# Side-chain replacements in a minibinder for a TetR/AcrR family regulator

The surface this binder covers is a largely helical patch on a TetR/AcrR family transcriptional regulator from Bacillales, with a hydrophobic middle and charged edges. The binder is a helical miniprotein of 67 residues. All structures and binding effects described here come from models, and none is an experimental finding.

Target sequence: MSKGSLYHHFPNGKEELLIACLESLSDTITLDIESIFSHYPTTQESIVAMIDKIIKKYETEGTITGHTFTSIVSEMGSLSDAVRKACISLYTKIEAIYESKLVAEGVSIEKAKAKALMITATIEGGIMLCLTKKTSEPLIVIAQTFQKTS

Starting binder: MLEELKEAIERGDLEAVIEILKEARKTMDKKELRRMGERLADEFEDSDDPELRPIARVIDALMRSLQ

Structure prediction before any mutation:
């Protein structure tokens, strides 16, 4: 037995458990996005590939991993500041991936930050529409729109 | 393994949850993991505890993302 493996053990164990699970999911999502982005030379191509993967997962499984975070923020953000901050951290990491790729393409840091926010909001909104309408069409249209603006 | 995981979640036992998920990853294939995650989320869907439903949903998402 060792208490050393339980350093920061607090009475509110369910909150700590939820945060640990969110952090693990965040790492998985971030690694997946980084892997996709490493295969393409441009942010545009990377975003389209990422959206296509989300579409396929929705069509196969009937759900989308990113919706889990949106759902949790919606239900838990007012109940726990720590949970809200964990969710913010995920979005910050995702936006940093988009921003970094855009900067590498010559986009100024200020414009890259704005574009990263727009991309994040657009994909999140597309996911919400897919789940609400029970069809992948919103994300299909969004991917087509990204392709047209190149 | 599902009952053991449910009980660990209900008591907020982070170390037990980690160990159970590690064992599940070693001993279960992708289909089994997906089904366990779905059953977990379903069983907590009607929970009165506002923390249990989100936890089950995140663990379900984790099990599916291990593919």
């Amino acid at each position: 037995m060792s208490k050393g493996s339980l350093y920061h053990h607090f009475p509110n164990g369910k909150e700590e458990l939820l945060i640990a699970c969110l952090e693990s999911l965040s790492d998985t999502i971030t690694l997946d996005i980084e892997s996709i982005f490493s295969h393409y030379p441009t942010t545009q191509e990377s975003i389209v590939a990422m959206i296509d993967k989300i579409i396929k997962k929705y069509e196969t499984e009937g759900t989308i991993t990113g919706h889990t975070f949106t759902s949790i923020v919606s239900e838990m953000g007012s109940l726990s500041d720590a949970v809200r901050k964990a969710c913010i951290s995920l979005y910050t990491k995702i936006e940093a991936i988009y921003e970094s790729k855009l900067v590498a393409e010559g986009v100024s840091i200020e414009k890259a930050k704005a574009k990263a926010l727009m991309i994040t909001a657009t994909i999140e909104g597309g996911i919400m529409l897919c789940l609400t309408k029970k069809t992948s069409e919103p994300l299909i249209v969004i991917a087509q729109t990204f392709q047209k603006t190149s | 393994m599902l009952e053991e995981l449910k009980e660990a979640i209900e008591r907020g036992d982070l170390e037990a949850v980690i160990e159970i998920l590690k064992e599940a990853r070693k001993t279960m294939d992708k289909k089994e993991l997906r089904r366990m995650g779905e059953r977990l989320a379903d069983e907590f869907e009607d929970s009165d505890d506002p923390e249990l439903r989100p936890i089950a949903r995140v663990i379900d998402a984790l099990m599916r993302s291990l593919q």

The target's Leu17, Leu18, Cys21, Leu22 and Leu25 form the middle of the patch, with Ile72 and Met76 alongside and Lys14 and Glu75 at the rim. The binder lays its fourth helix across this surface, while its first two helices reach the target's Leu17. Each variant is built from and compared with the parent, meaning the best design so far.

## R53A + V58D

The R53A + V58D mutant is predicted to bind the target far less avidly than the parent, and it has no reliable modelled pose. The binder's Val58 normally sits among the target's Leu18, Cys21, Leu22 and Ile72, whereas Arg53 only grazes target Glu75. Burying a carboxylate in that nonpolar hollow is the likelier problem, although the replacements are not tested separately.

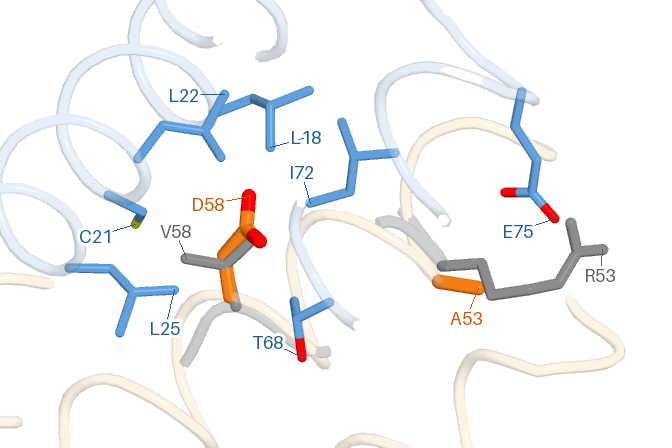
V58D and R53A, laid onto the parent's pose near target Leu18, Cys21, Ile72 and Glu75, with old side chains gray, new ones orange and target residues blue. Throughout, dashed lines are the polar contacts of just the one model drawn; some don't hold up in repeat predictions, and the text doesn't count them.

## L14V + E51K + L52K

Set L14V + E51K + L52K against the parent, and the variant is expected to bind much more weakly, with no dependable placement. The binder's Glu51 and Leu52, early in helix 4, both lie against target Lys14, so lysines here may repel it. Valine also shortens the helix 2 side chain that covers target Glu16, Leu17 and Ala20.

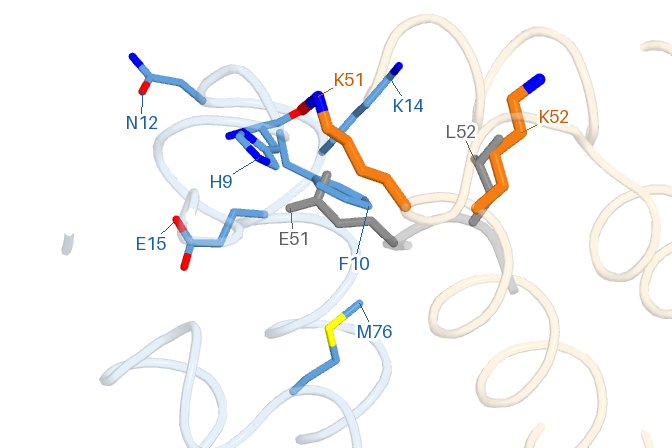
E51K and L52K beside target Phe10, Lys14 and Glu15.

## L52K + R53H

As a variant of the parent, L52K + R53H is a far weaker binder in the model, and its position is uncertain. The binder's Arg53 has little contact to lose. Suspicion falls again on Lys52, which trades a nonpolar neighbour of target Lys14 for a like charge.

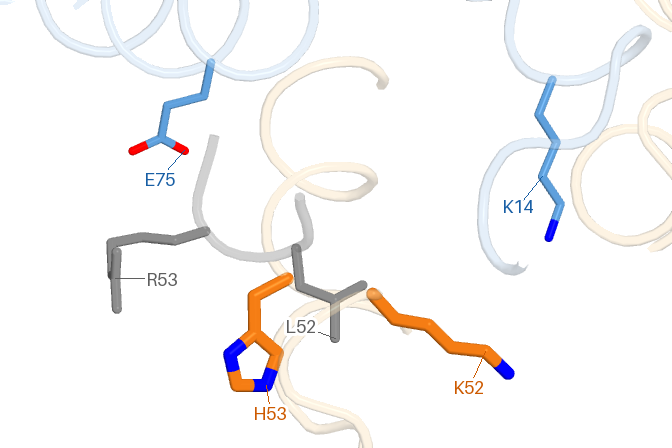
L52K and R53H with target Lys14 and Glu75.

## I9F + E10D + R57N

The I9F + E10D + R57N mutant should bind much less avidly than the parent, and no convincing complex emerges. Asparagine cannot keep the salt bridge from binder Arg57 to target Glu75. In helix 1, phenylalanine adds bulk where Ile9 meets target Leu17, and aspartate shortens a side chain that just reaches target Lys14. Any of these could contribute.

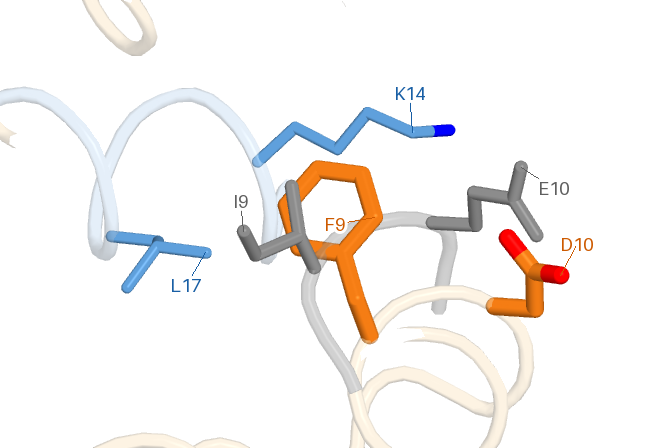
I9F and E10D, laid onto the parent's pose beside target Lys14 and Leu17.

## I9L + L52Q

With I9L + L52Q, predicted binding is much weaker than the parent's, and the pose is unresolved. Leucine changes the branching of the binder side chain against target Leu17, and glutamine puts a polar group beside target Lys14. Glutamine is neutral, so charge repulsion cannot explain this loss; disturbed nonpolar packing might.

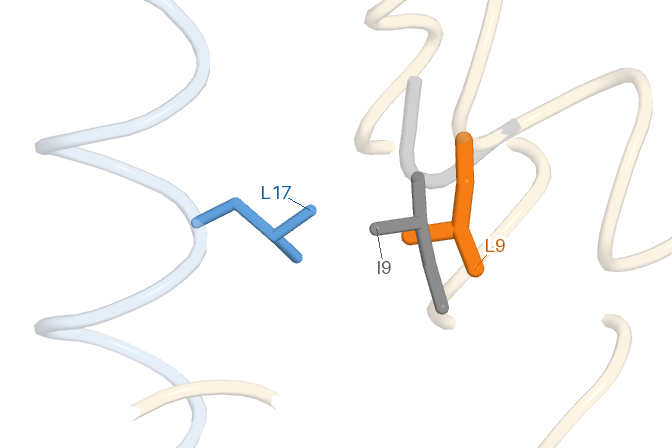
I9L, laid onto the parent's pose next to target Leu17.

## G12Y + D49Y + L52W + R64H

G12Y + D49Y + L52W + R64H is computed to be a far weaker binder than the parent, without a trustworthy pose. The binder loses the Asp49 salt bridge to target Lys14 and the arginine that hydrogen bonds to the backbone of target Lys57. Large rings also replace loop residue Gly12 and helix residue Leu52, which may crowd target Lys14.

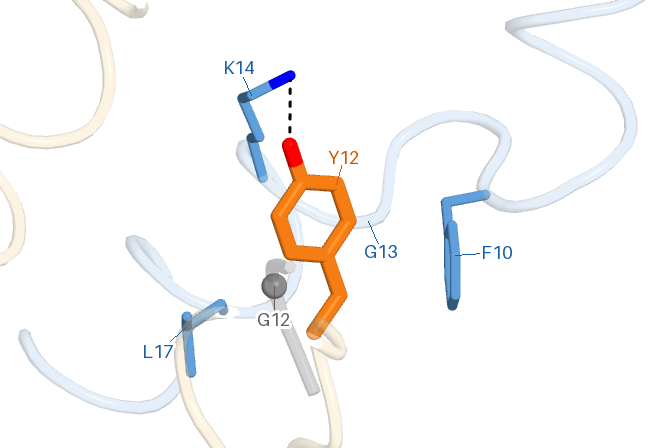
G12Y near target Phe10, Gly13, Lys14 and Leu17.

## L14M + I55Y + V58L + R64T

The L14M + I55Y + V58L + R64T mutant should bind far less avidly than the parent, and the model cannot place it securely. The binder's Ile55 fits against target Lys14, Leu17 and Leu18, one helical turn from Val58. Enlarging both may hold helix 4 off the surface, though the replacements at binder positions 14 and 64 also alter contacting residues.

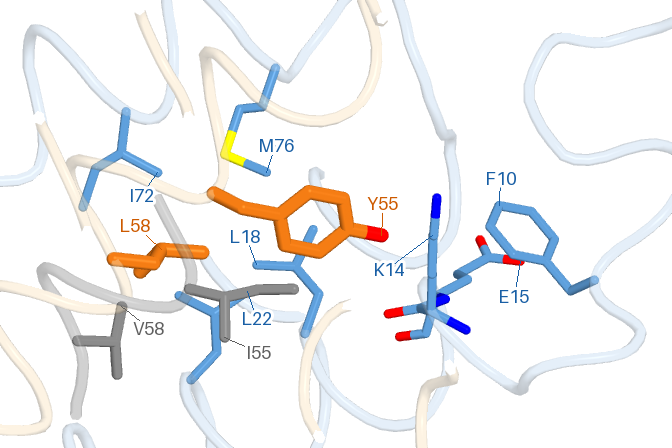
V58L and I55Y among target Lys14, Leu18, Leu22, Ile72 and Met76.

## R34K + E51K + I55Y + I59H

Between R34K + E51K + I55Y + I59H and the parent, the variant is predicted to bind much more weakly, again with no settled pose. The binder's Arg34 only brushes target Glu61. More plausible causes are the rings replacing binder Ile55 and Ile59, the latter against target Cys21, and the added positive charge near target Lys14.

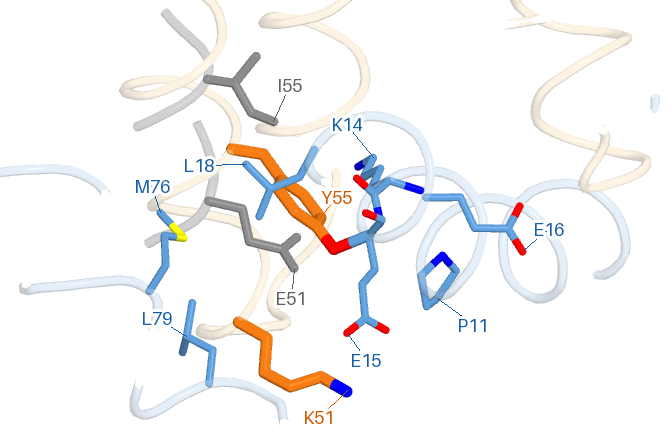
I55Y and E51K near target Lys14, Glu15, Leu18 and Met76.

## L52W + V58I

As a variant of the parent, L52W + V58I is expected to be a far weaker binder, and its placement is unreliable. Both replacements stay hydrophobic, which points to shape. Tryptophan may be too large beside target Lys14, or the hollow around target Leu18 and Cys21 may lack room for isoleucine's extra carbon.

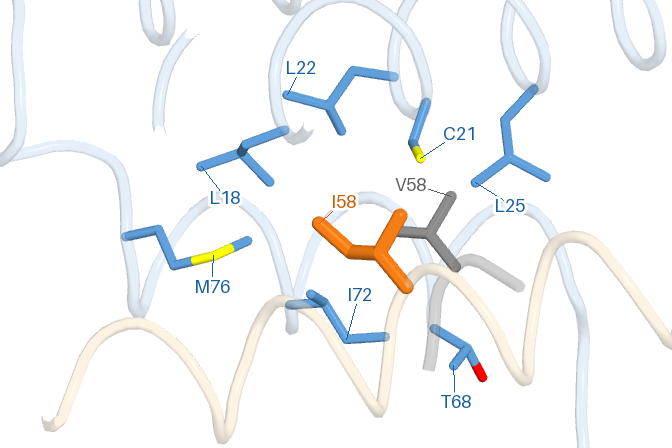
V58I surrounded by target Leu18, Cys21, Leu22, Leu25 and Ile72.

## I59Y + A61V

The I59Y + A61V mutant should bind much less avidly than the parent, and it yields no credible pose. The binder's Ile59 rests on target Cys21, and Ala61 on target Leu25. Both grow, suggesting overcrowding, and valine also favors a helix less than alanine does.

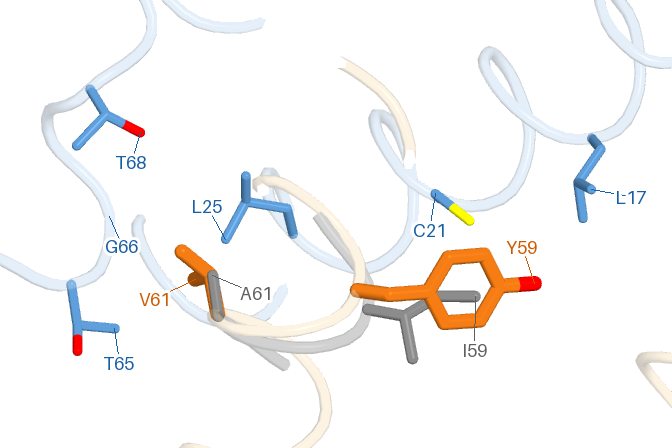
A61V and I59Y facing target Leu17, Cys21 and Leu25.

## E51K + R57I

Comparing E51K + R57I with the parent, the variant binds more weakly in the model. The binder's Lys51 touches target Phe10, Lys14 and Glu15, so lysine here is compatible with a defined pose. Binder Ile57 gives up the salt bridge to target Glu75 and meets His67 and Ile72 instead. The binder's Arg53 takes over that bridge, while Val58 loses target Ile72. The new contacts apparently fail to offset the losses and the like charge near Lys14.

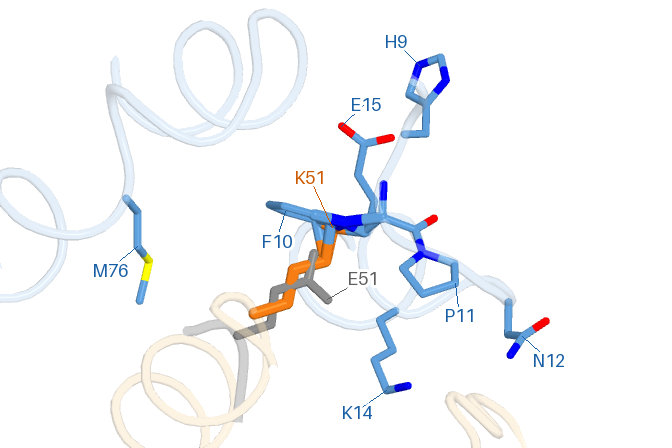
E51K beside target Phe10, Lys14 and Glu15.

## R57K + R64I

R57K + R64I is predicted to be about as effective a binder as the parent, which stays unchanged. Lysine at binder position 57 preserves the salt bridge to target Glu75. Binder Ile64 exchanges a hydrogen bond to the backbone of target Lys57 for contact with Thr63 and Thr65, so that bond seems dispensable in this setting.

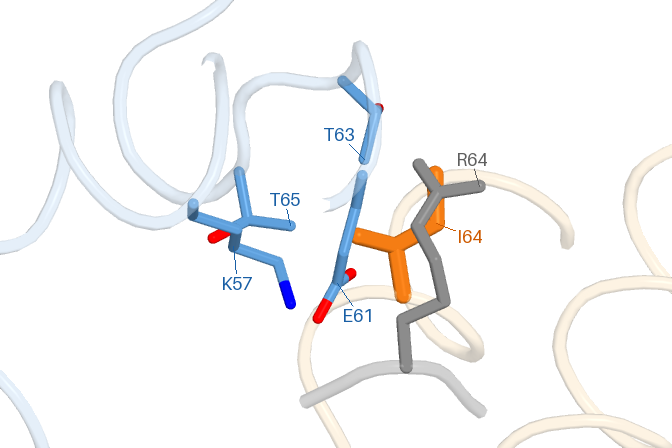
R64I near target Lys57, Glu61, Thr63 and Thr65.

## L14R + R34L + E51D + L52F

The L14R + R34L + E51D + L52F mutant should bind more avidly than the parent, and it becomes the new parent. The binder's Arg14 keeps leucine's contacts with target Glu16, Leu17 and Ala20, presumably through its long aliphatic stem. Asp51 and Phe52 stay against target Lys14, and Leu34 has no steady target contact.

The gains appear elsewhere: binder Ile18, Pro54 and Leu62 now reach target Ala20, Leu79 and Thr28, respectively. The binder may be seating itself better, but no single replacement can take the credit.

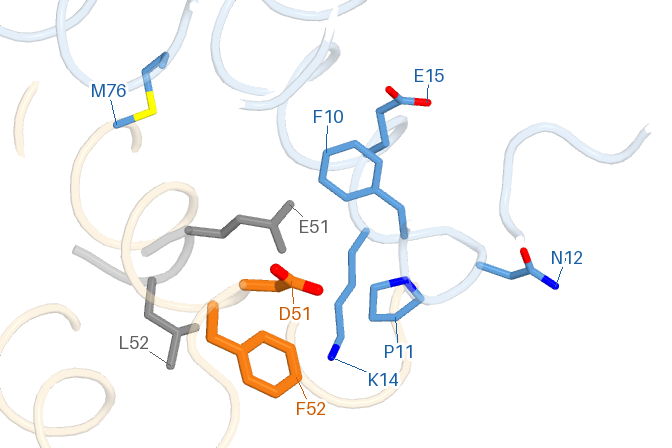
E51D and L52F near target Phe10, Lys14 and Glu15.

## E23R + D51Y

For E23R + D51Y versus the parent, the prediction is tighter binding, and both replacements carry forward. Where binder Asp51 meets only target Lys14, tyrosine spreads across Lys14, Glu15, Leu18 and Leu79. This broader coverage is the likely benefit, since binder position 23 has no steady target contact before or after, though an indirect effect remains possible.

The binder's Asp49 also settles against target Lys14, and Arg53 forms a salt bridge with target Glu75. The recently gained contacts of binder Ile18 and Leu62 disappear.

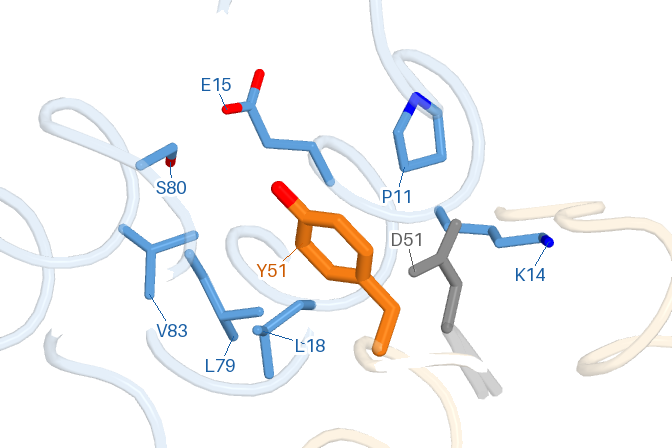
D51Y among target Lys14, Glu15, Leu18 and Leu79.

## K30R + D49Y + L62F

As a variant of the parent, K30R + D49Y + L62F is a weaker predicted binder. The binder's Tyr49 still touches target Lys14 but cannot form the salt bridge, which may account for the decline. Arg30, in helix 3, pairs with target Glu61 while coming close to the like-charged target Lys57. Binder Phe62 meets the same target residues as leucine, Ser24 and Leu25.

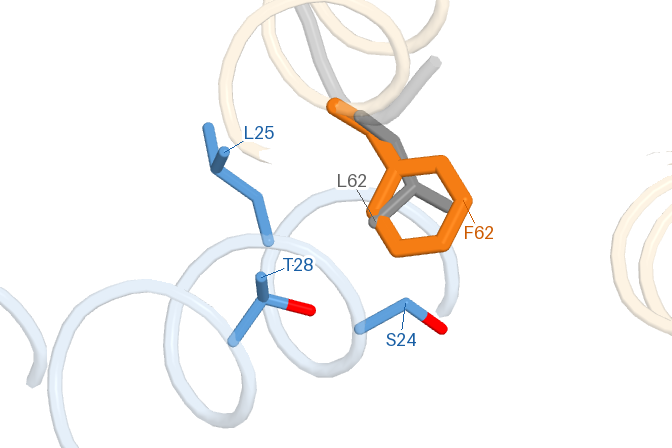
L62F against target Ser24, Leu25 and Thr28.

## L34R + L66M

The L34R + L66M mutant should bind about as well as the parent, so neither replacement is kept. The binder's restored Arg34 lies against target Glu61 and hydrogen bonds to its backbone, and Leu62 gains target Cys21. Binder Met66 loses a faint contact with target Thr28. These shifts either matter little or cancel out.

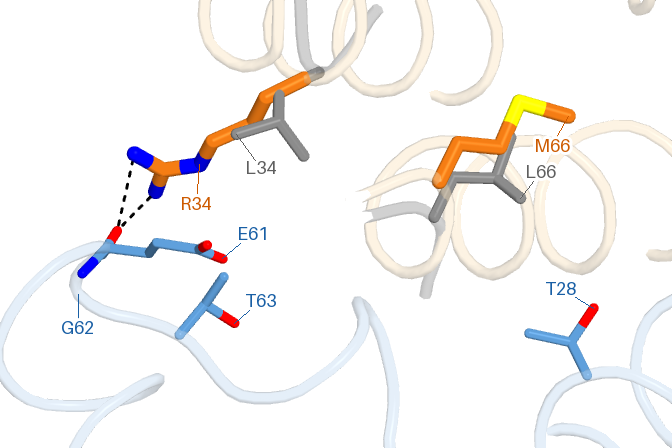
L34R and L66M near target Thr28, Glu61 and Thr63.

## D48Y + F52V + P54A

Against the parent, D48Y + F52V + P54A is computed to bind more tightly, and it takes over as parent. The binder's Tyr48 makes no steady target contact, Val52 still meets target Lys14, and Ala54 keeps target Leu18 and Met76 but loses Leu79.

Backbone hydrogen bonds appear between binder Tyr51 and target Leu79, and between binder Glu10 and target Lys14. Meanwhile, binder Ile9 eases off target Leu17, Asp49 keeps its salt bridge with less packing, and Arg53 loses target Glu75. Smaller side chains and the removal of proline may let helix 4 settle better, but their separate effects are unknown.

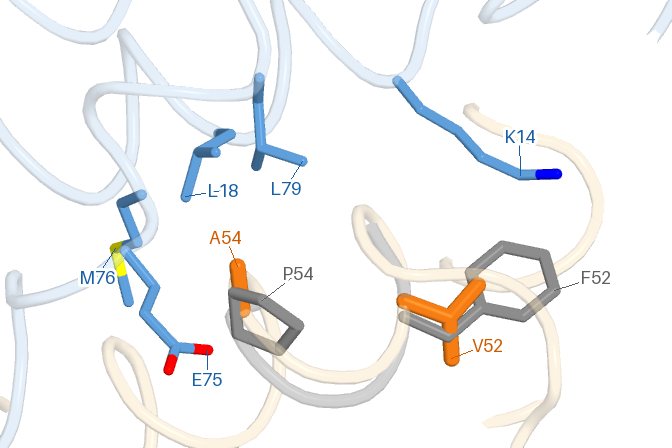
P54A and F52V beside target Lys14, Leu18, Met76 and Leu79.

## I9L + E10D + Y51E + S65D

I9L + E10D + Y51E + S65D is modelled as a far weaker binder than the parent, with no secure pose. Glutamate removes the binder ring that spans target Pro11, Lys14, Glu15, Leu18 and Leu79. The starting design holds a pose with Glu51, however, so the other replacements probably contribute. Binder Asp65 brings charge near target Leu25 and Ile29, while Leu9 and Asp10 alter helix 1 near target Lys14.

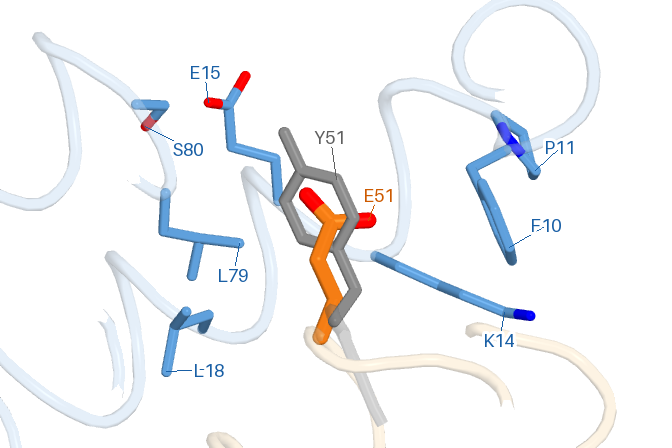
Y51E near target Pro11, Lys14, Glu15, Leu18 and Leu79.

## G12A + I55W

The G12A + I55W mutant should bind far less avidly than the parent, and its position cannot be fixed reliably. Tryptophan probably overfills the space that binder Ile55 occupies against target Lys14, Leu17 and Leu18, consistent with the tyrosine variants. Alanine may also strain the binder loop at Gly12, which skims the target.

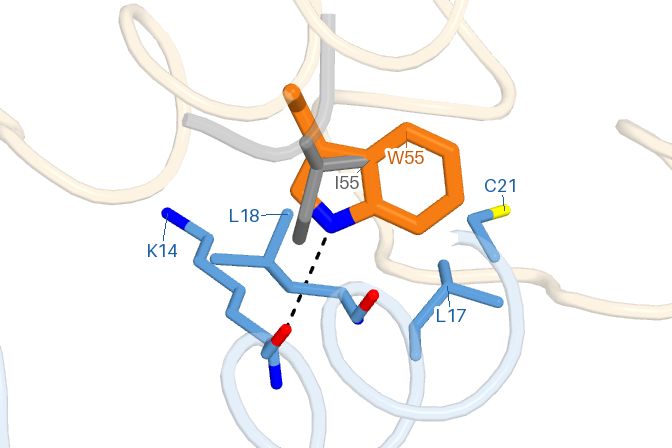
I55W against target Lys14, Leu17, Leu18 and Cys21.

## The resulting design and the target's preferences

The best design carries L14R + E23R + R34L + D48Y + E51Y + L52V + P54A relative to the start. It is predicted to bind far better, with a confidently modelled interface.

Final binder: MLEELKEAIERGDREAVIEILKRARKTMDKKELLRMGERLADEFEDSYDPYVRAIARVIDALMRSLQ

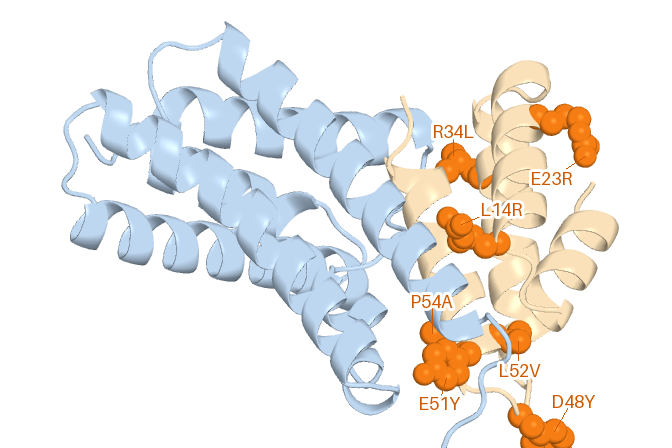
The final complex, with the target pale blue, the binder pale orange and side chains that differ from the start as orange spheres.

The predictions favor a compact, nonpolar face on binder helix 4: Ala54, Ile55, Val58, Ile59, Ala61 and Leu62 covering the target from Leu17 to Leu25 and across to Met76. Every variant that enlarges or adds polarity to binder positions 55, 58, 59 or 61 fares much worse, although each also carries other replacements.

Room for a ring lies at binder position 51, where tyrosine reaches target Leu18 and hydrogen bonds to the backbone of Leu79. Around target Lys14, the models favor the binder's Asp49 salt bridge, Glu10 backbone hydrogen bond and a nonpolar residue such as valine or phenylalanine at 52. They argue against lysine at binder position 51, and against lysine, glutamine or tryptophan at 52.

At the edges, binder Arg14 and Val17 cover target Leu17, Arg64 hydrogen bonds to target Lys57 and Thr65, and Gln67 to target Asp32 and Lys53. Binder positions 34 and 64 appear more forgiving than the centre. The predictions suggest keeping binder Ile9, Gly12 and a basic residue at 57, and seeking added contact at the rim while leaving the central fit intact.